The target is a bacterial XRE family transcriptional regulator.

Target sequence: MSRPRIPVDTAKARALGETLREFRKELGLSQEEYAFRCGLDRTYVSGVERGVRNPTFQVICRFAATLDVNLESFFRQVDSRLDS

Starting binder: MSLERLERLAERADRASDQNPDNPREYIRLMLAAARLMEIAEREGAERAREAFAAMEQDMGPMSPVLEALLRELREIVEEE

Structure prediction before any mutation:
């Protein structure tokens, strides 16, 4: 079995997932519809949003591009959520 | 300036944050810097990206020793023709 990314459920993974979820919800997209647009599995998107999957930088860029959000705006929101 | 190298550096910063989970903010800021430089270089050219990097570096707060090595590599990438 290939080694998954570790760790999960960290402050970073949680902030990233919450940011993704909020941008997706602002567009009114379900997890299924968003996953389809990204070319990814809904279970993967759900795991990222819950902070139990830690996407690579390339996957993060795909997430932002699919939401038509520039990377600066995306990462600034992630950074702001790390204050908790 | 190589966009591929910027992307790989951002991935290395991401992996380093996995090994240092108590201090993720600095890694996120380095990833943000790499992302901004990629966008500036594509839209405005490498010279503008170098100018932007100089400003970013001055605005960065104290960095851990781990991140100083990554920042040095980022500087090398930015200065690459």
């Amino acid at each position: 079995m290939s080694r998954p990314r570790i760790p999960v459920d960290t402050a970073k993974a949680r902030a990233l997932g919450e940011t993704l979820r909020e941008f997706r919800k602002e567009l009114g997209l379900s997890q299924e519809e968003y996953a389809f647009r990204c070319g990814l599995d809904r279970t993967y998107v759900s795991g990222v949003e819950r902070g139990v999957r830690n996407p690579t930088f390339q996957v993060i860029c795909r997430f932002a591009a699919t939401l038509d959000v520039n990377l600066e705006s995306f990462f600034r929101q992630v950074d702001s959520r790390l204050d908790s | 300036m190589s966009l591929e190298r910027l992307e790989r550096l951002a991935e290395r910063a991401d992996r380093a944050s996995d090994q240092n989970p108590d201090n993720p903010r600095e890694y996120i800021r380095l990833m943000l810097a790499a992302a901004r430089l990629m966008e500036i270089a594509e839209r405005e050219g490498a010279e503008r990206a170098r100018e932007a990097f100089a400003a970013m570096e001055q605005d960065m707060g104290p960095m851990s020793p781990v991140l100083e090595a990554l920042l040095r590599e980022l500087r090398e990438i930015v200065e690459e023709e």

All structures and binding effects described here come from computation, not measurement.

The predicted verdict on Met31→Leu is inconsequential. Both side chains, on the binder's second helix, rest against the target's Phe57 and Phe75, so one hydrophobic residue appears to stand in for another. The starting design remains the parent sequence.

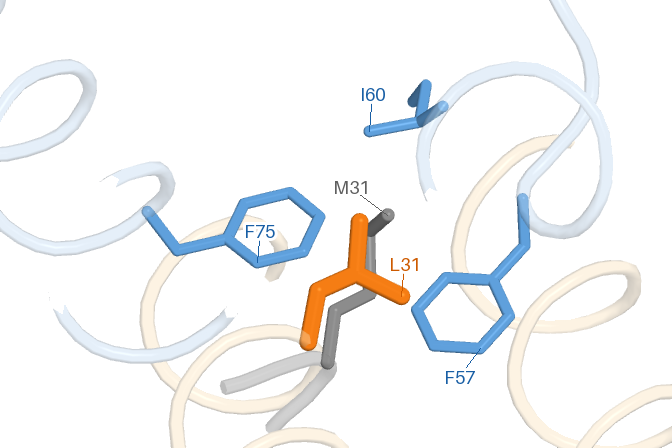
Met31→Leu beside target Phe57, Ile60 and Phe75, with the old side chain gray, the new one orange and target residues blue. Throughout, dashed lines are the polar contacts of just the one model drawn; the text counts only contacts that most of the models share.

With Glu11→Pro/Ser17→Ala applied, binding is predicted to be roughly maintained. On the binder's first helix, position 11 leaves target Phe57 and only grazes Gln58, while position 17 loses its faint touch on target Lys12. The binder shifts, giving up some polar bonds but adding packing along its second helix, which may compensate.

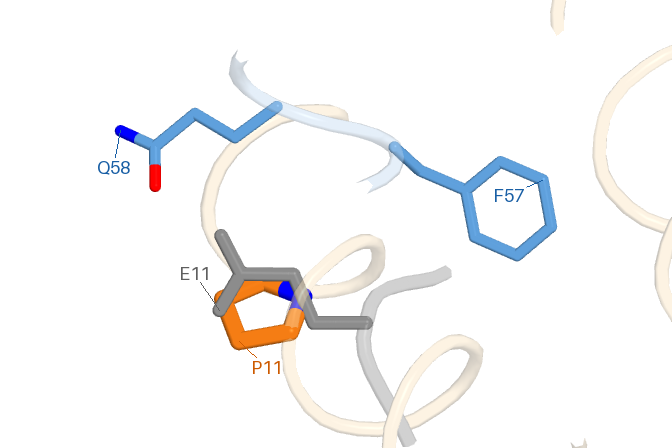
Glu11→Pro with target Phe57 and Gln58.

The Glu11→Asp/Leu32→Lys candidate shows essentially unchanged predicted binding. The shorter Asp11 hardly reaches target Phe57. Lys32 keeps leucine's contact with target Phe75, probably through its long carbon stem, and forms a salt bridge to target Asp79 as binder Arg29 loses its own.

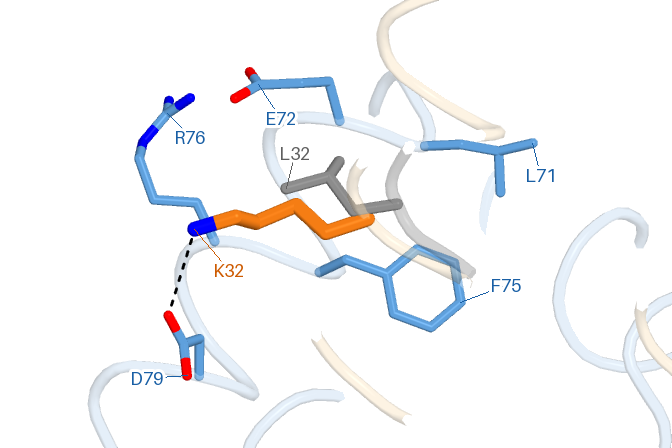
Leu32→Lys with target Glu72, Phe75, Arg76 and Asp79.

Asp14→Gln pushes modelled binding neither up nor down. The binder's aspartate holds target Lys12 through a salt bridge and a backbone hydrogen bond. Neutral glutamine instead bonds to the backbone of target Pro55 and leans on Thr56, apparently a fair exchange.

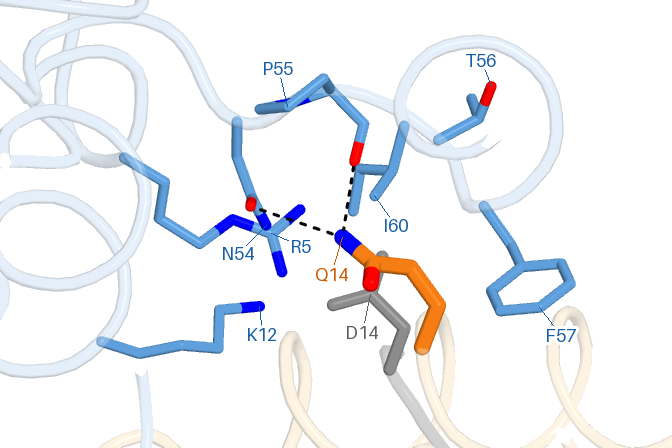
Asp14→Gln with target Lys12, Pro55 and Thr56.

For Arg15→Gln/Arg25→Asp, the predicted call is reduced binding. The candidate has no reliable docked structure. Binder Arg15 has no lasting target contact to lose, whereas Arg25 forms salt bridges with target Asp79 and Asp83. Putting an acid opposite two acids is the likelier problem, though the edits are not tested apart.

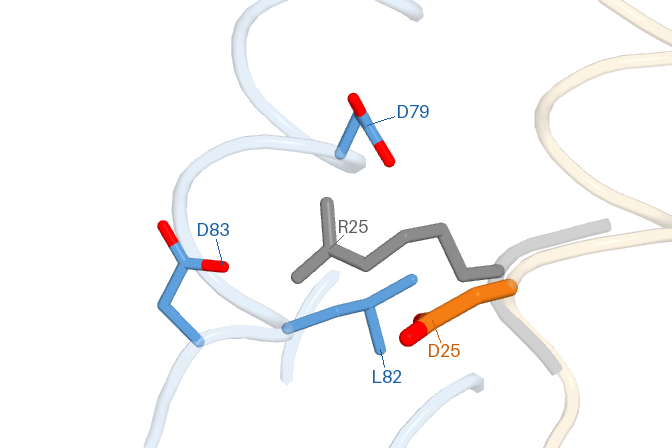
Arg25→Asp, overlaid on the parent's pose, with target Asp79, Leu82 and Asp83.

Leu32→Met/Arg36→Glu comes out as inconsequential in the prediction. Met32 stays on target Phe75 and exchanges contact with Glu72 for Arg76. Glu36 replaces a salt bridge to target Glu72 with a like-charge encounter, but also ends the close approach of binder Arg36 to target Arg76. These effects may offset each other.

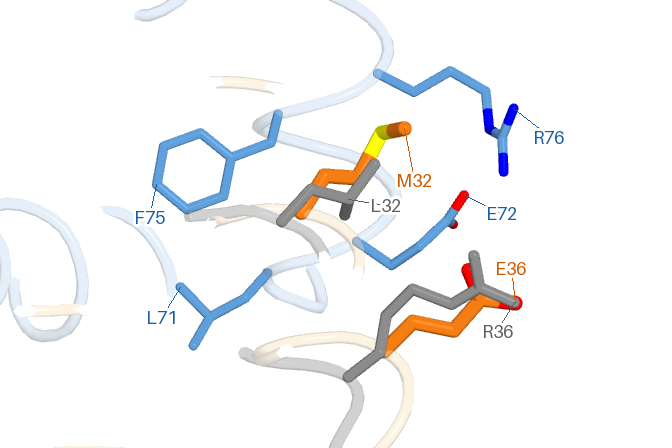
Leu32→Met/Arg36→Glu with target Glu72, Phe75 and Arg76.

With Asp18→Leu in place, binding is expected to hold about steady. The binder loses a salt bridge to target Lys12 and a hydrogen bond to Asn54, which leucine merely brushes. Those polar links seem dispensable in this parent sequence.

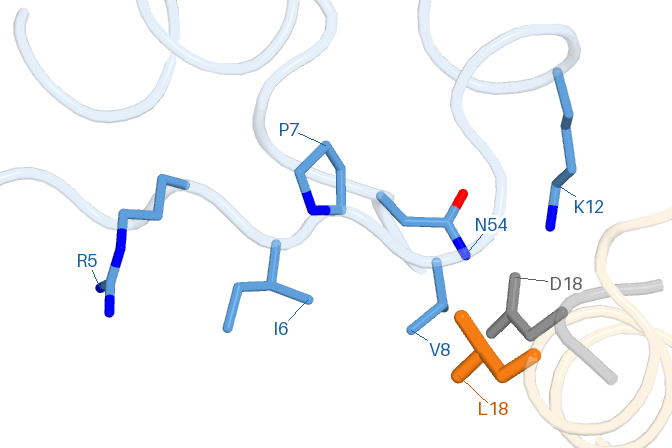
Asp18→Leu with target Lys12 and Asn54.

The Arg15→Leu candidate shows about the same computed binding. Neither side chain keeps hold of the target. Tolerance here adds to the suspicion that binder Arg25 is the important loss in the earlier pair.

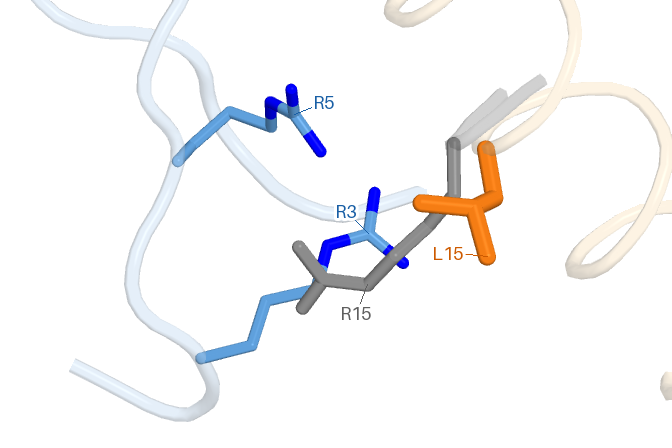
Arg15→Leu with target Arg3 and Arg5.

Asp14→Pro/Met31→Gly pushes predicted binding downward. No dependable binding arrangement emerges. Proline removes the binder acid facing target Lys12, and glycine removes the side chain against target Phe57 and Phe75. Both also tend to destabilize helices, so either could be responsible.

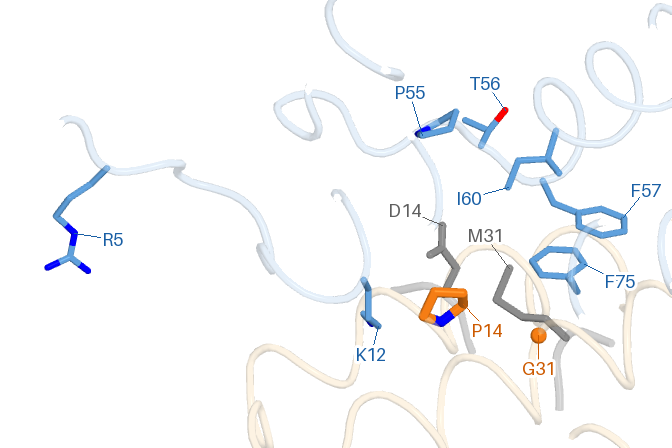
Asp14→Pro/Met31→Gly with target Lys12, Phe57 and Phe75.

The predicted call on Asp18→His/Ile28→Leu is weaker binding. This candidate cannot be placed on the target with confidence. In the parent sequence, Ile28 nestles among target Lys12, Val78, Asp79 and Leu82, and leucine's different branching may fit poorly. Position 18 tolerates leucine, but histidine could still contribute to the loss.

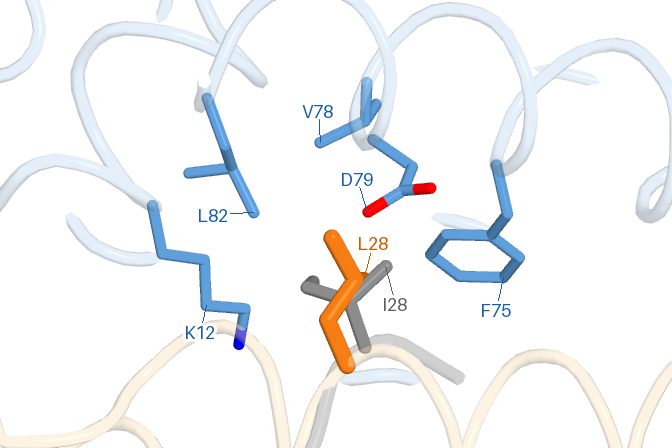
Ile28→Leu with target Lys12, Val78, Asp79 and Leu82.

For Leu71→Phe, the computed verdict is beneficial. This position, on the binder's fourth helix, has no stable target contact before or after. Elsewhere, binder Asp14 gains a hydrogen bond to the backbone of target Phe57, and binder Leu32 reaches target Arg76. The larger ring may adjust how the binder's helices sit together. This candidate becomes the parent sequence.

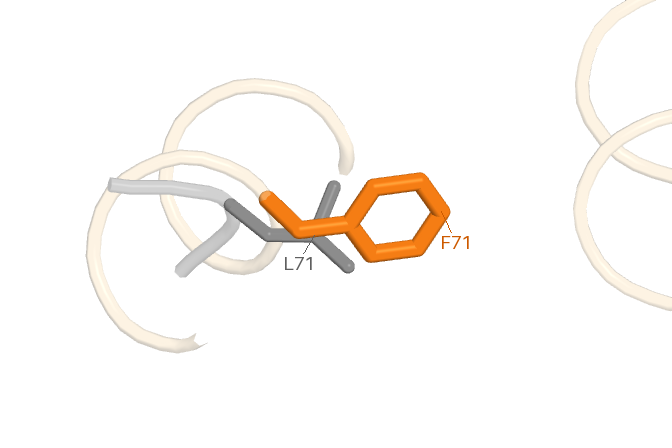
Leu71→Phe, with no target residue near enough to draw.

With Glu11→Ser/Leu32→Met applied, binding is predicted to be enhanced. Small Ser11 only skims target Phe57, while Met32 keeps Phe75 and Arg76 and lets go of Glu72. Binder Met38 now meets Phe57, though binder Ile28 loses several contacts. Removing a charge beside an aromatic ring may help, as may methionine's flexibility, but neither edit is isolated. Both join the parent sequence.

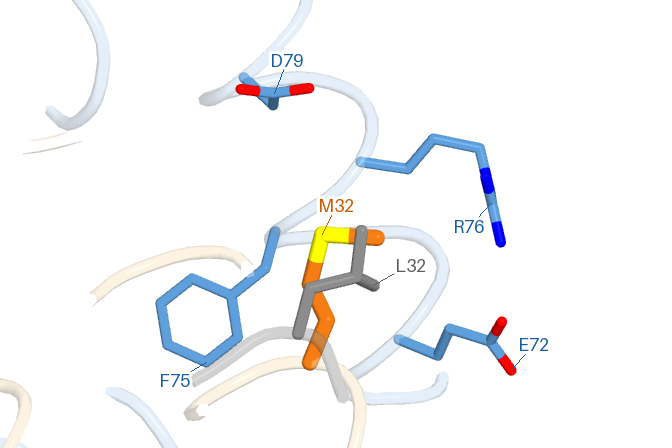
Leu32→Met with target Glu72, Phe75 and Arg76.

The Pro24→Lys candidate shows far poorer predicted binding. It yields no trustworthy complex. Near the start of the binder's second helix, proline sits against target Lys12 and Leu82. Lysine plausibly brings charge repulsion with Lys12 and sacrifices a compact, rigid fit.

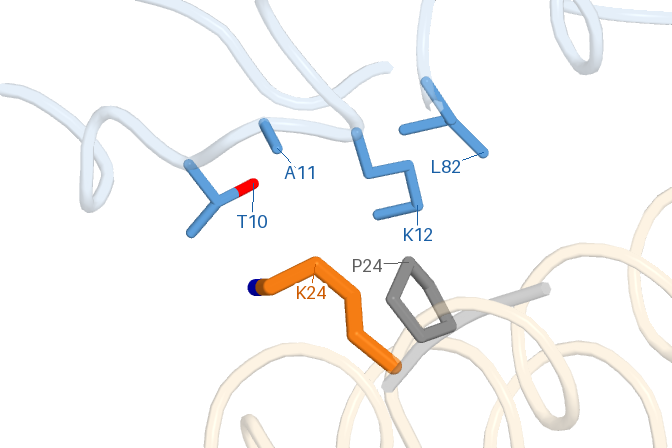
Pro24→Lys with target Lys12 and Leu82.

Met32→Asp pushes modelled binding sharply downward. Aspartate still touches target Phe75 but loses Arg76. Leucine, methionine and lysine all offer a substantial carbon chain here, whereas aspartate probably holds a negative charge too close to the ring and to the target's nearby acids.

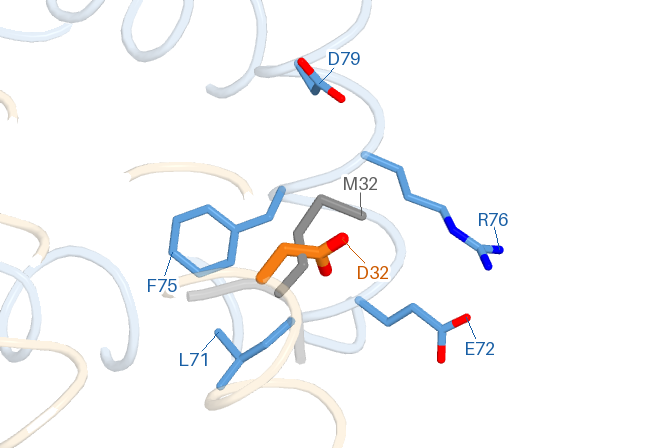
Met32→Asp with target Glu72, Phe75, Arg76 and Asp79.

For Asp18→Ala/Arg36→Met, the prediction is greatly reduced binding. Ala18 gives up the bonds to target Lys12 and Asn54, and Met36 touches target Glu72 without a salt bridge. Binder Arg25 also loses its hydrogen bond to the backbone of target Asp79. Earlier candidates tolerate losing either salt bridge, so the cost may come from losing both, or from the changed parent sequence.

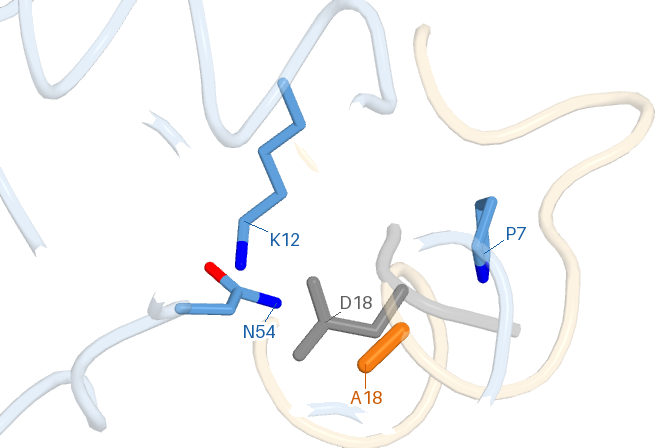
Asp18→Ala with target Lys12 and Asn54.

The computed verdict on Met31→Val/Met38→Leu is strongly detrimental. No convincing docking remains. Both binder methionines lie against target Phe57, and Met31 also meets Phe75. Valine may be too short to reach the rings and is less comfortable in a helix, though Leu38 could share the blame.

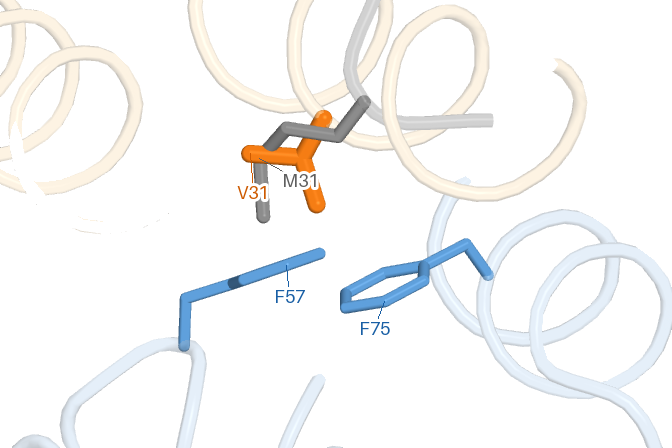
Met31→Val with target Phe57 and Phe75.

With Met31→Leu applied to the current parent sequence, predicted binding is greatly enhanced. Leucine again touches the same target rings as methionine, Phe57 and Phe75. Around it, binder Ser11 settles onto Phe57 as Met38 leaves, binder Arg25 packs against target Asp83, and binder Met32 reaches target Asp79.

The same edit is neutral in the starting design, so its value evidently depends on the edits adopted since. Less flexible leucine may suit the adjusted interface, although the contacts do not explain the size of the gain. It is carried forward.

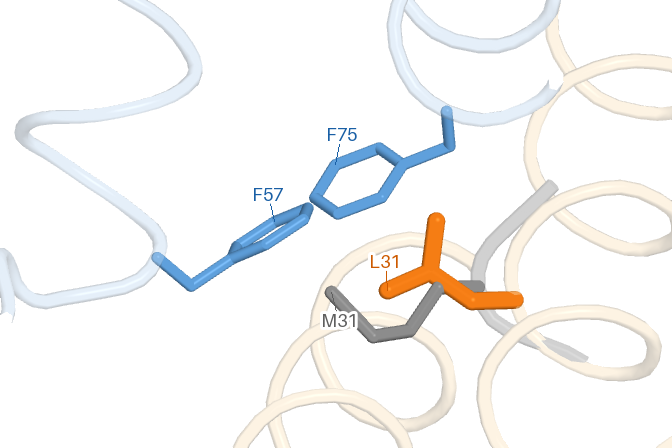
Met31→Leu with target Phe57 and Phe75.

The Ile28→Pro candidate shows much poorer computed binding. Position 28 leaves target Phe75 for Val78, Asp79 and Leu82. Binder Ser11 and Asp14 come off target Phe57, and binder Ser17 loses a hydrogen bond to target Lys12. Proline lacks the backbone hydrogen a helix needs, so it likely distorts the second helix and disturbs contacts well beyond its own.

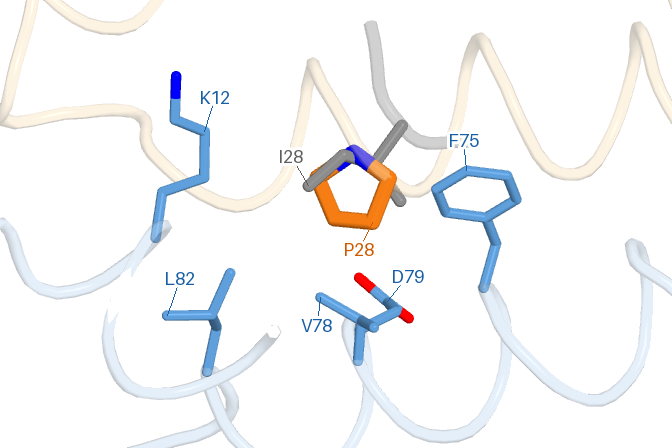
Ile28→Pro with target Phe75, Val78, Asp79 and Leu82.

Glu39→Asp/Val66→Glu pushes predicted binding upward. Shortening binder residue 39 removes a faint contact with target Asn70, and position 66, on the binder's fourth helix, has no persistent target contact either way. Binder Arg36 regains its salt bridge to target Glu72, suggesting an indirect benefit that cannot be assigned to one edit. Both are kept.

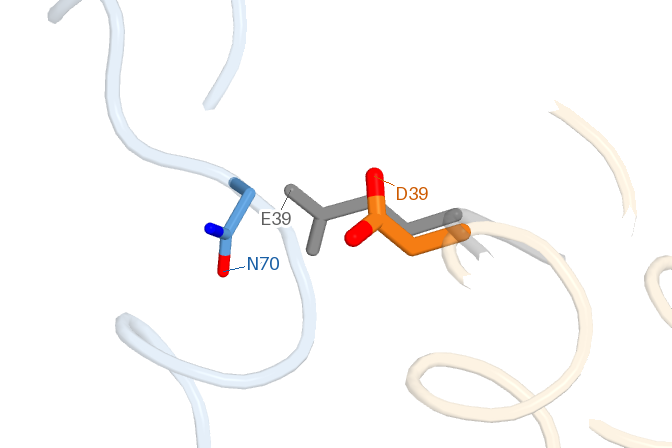
Glu39→Asp with target Asn70.

This is the best design overall, predicted to bind far better than the start and with a confidently modelled interface. It carries Glu11→Ser/Met31→Leu/Leu32→Met/Glu39→Asp/Val66→Glu/Leu71→Phe.

Final binder: MSLERLERLASRADRASDQNPDNPREYIRLLMAAARLMDIAEREGAERAREAFAAMEQDMGPMSPELEALFRELREIVEEE

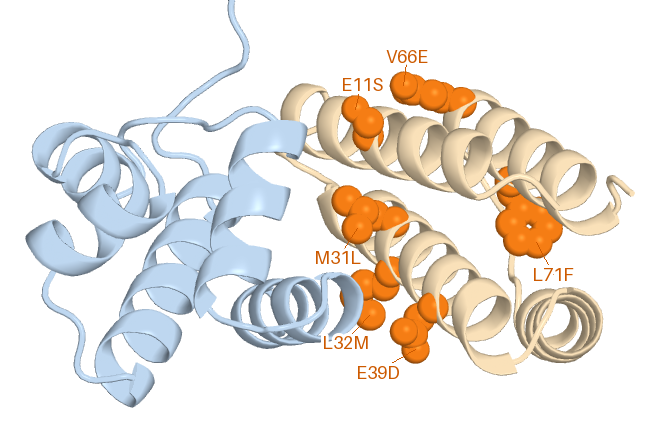
The final complex, with the target pale blue, the binder pale orange and side chains that differ from the start as orange spheres.

The predictions favor a binder that covers the target's Phe57 and Phe75 with nonpolar side chains: isoleucine at 28, leucine at 31 and methionine at 32, with small Ala10 and Ser11 beside Phe57. Around that center, they favor complementary charges. Binder Asp14 and Asp18 face target Lys12, binder Arg25 and Arg29 face target Asp79, with Arg25 also reaching Asp83, and binder Arg36 pairs with target Glu72. Some of these links can be spared individually, but losing those at 18 and 36 together looks costly.

The predictions disfavor lysine at binder position 24, proline at 28 and aspartate at 32. Paired edits also caution, less firmly, against an acid at 25, leucine at 28 and glycine or valine at 31. Finally, they favor looking beyond the contact surface, as with the binder's Phe71, and revisiting neutral edits once the parent sequence has changed.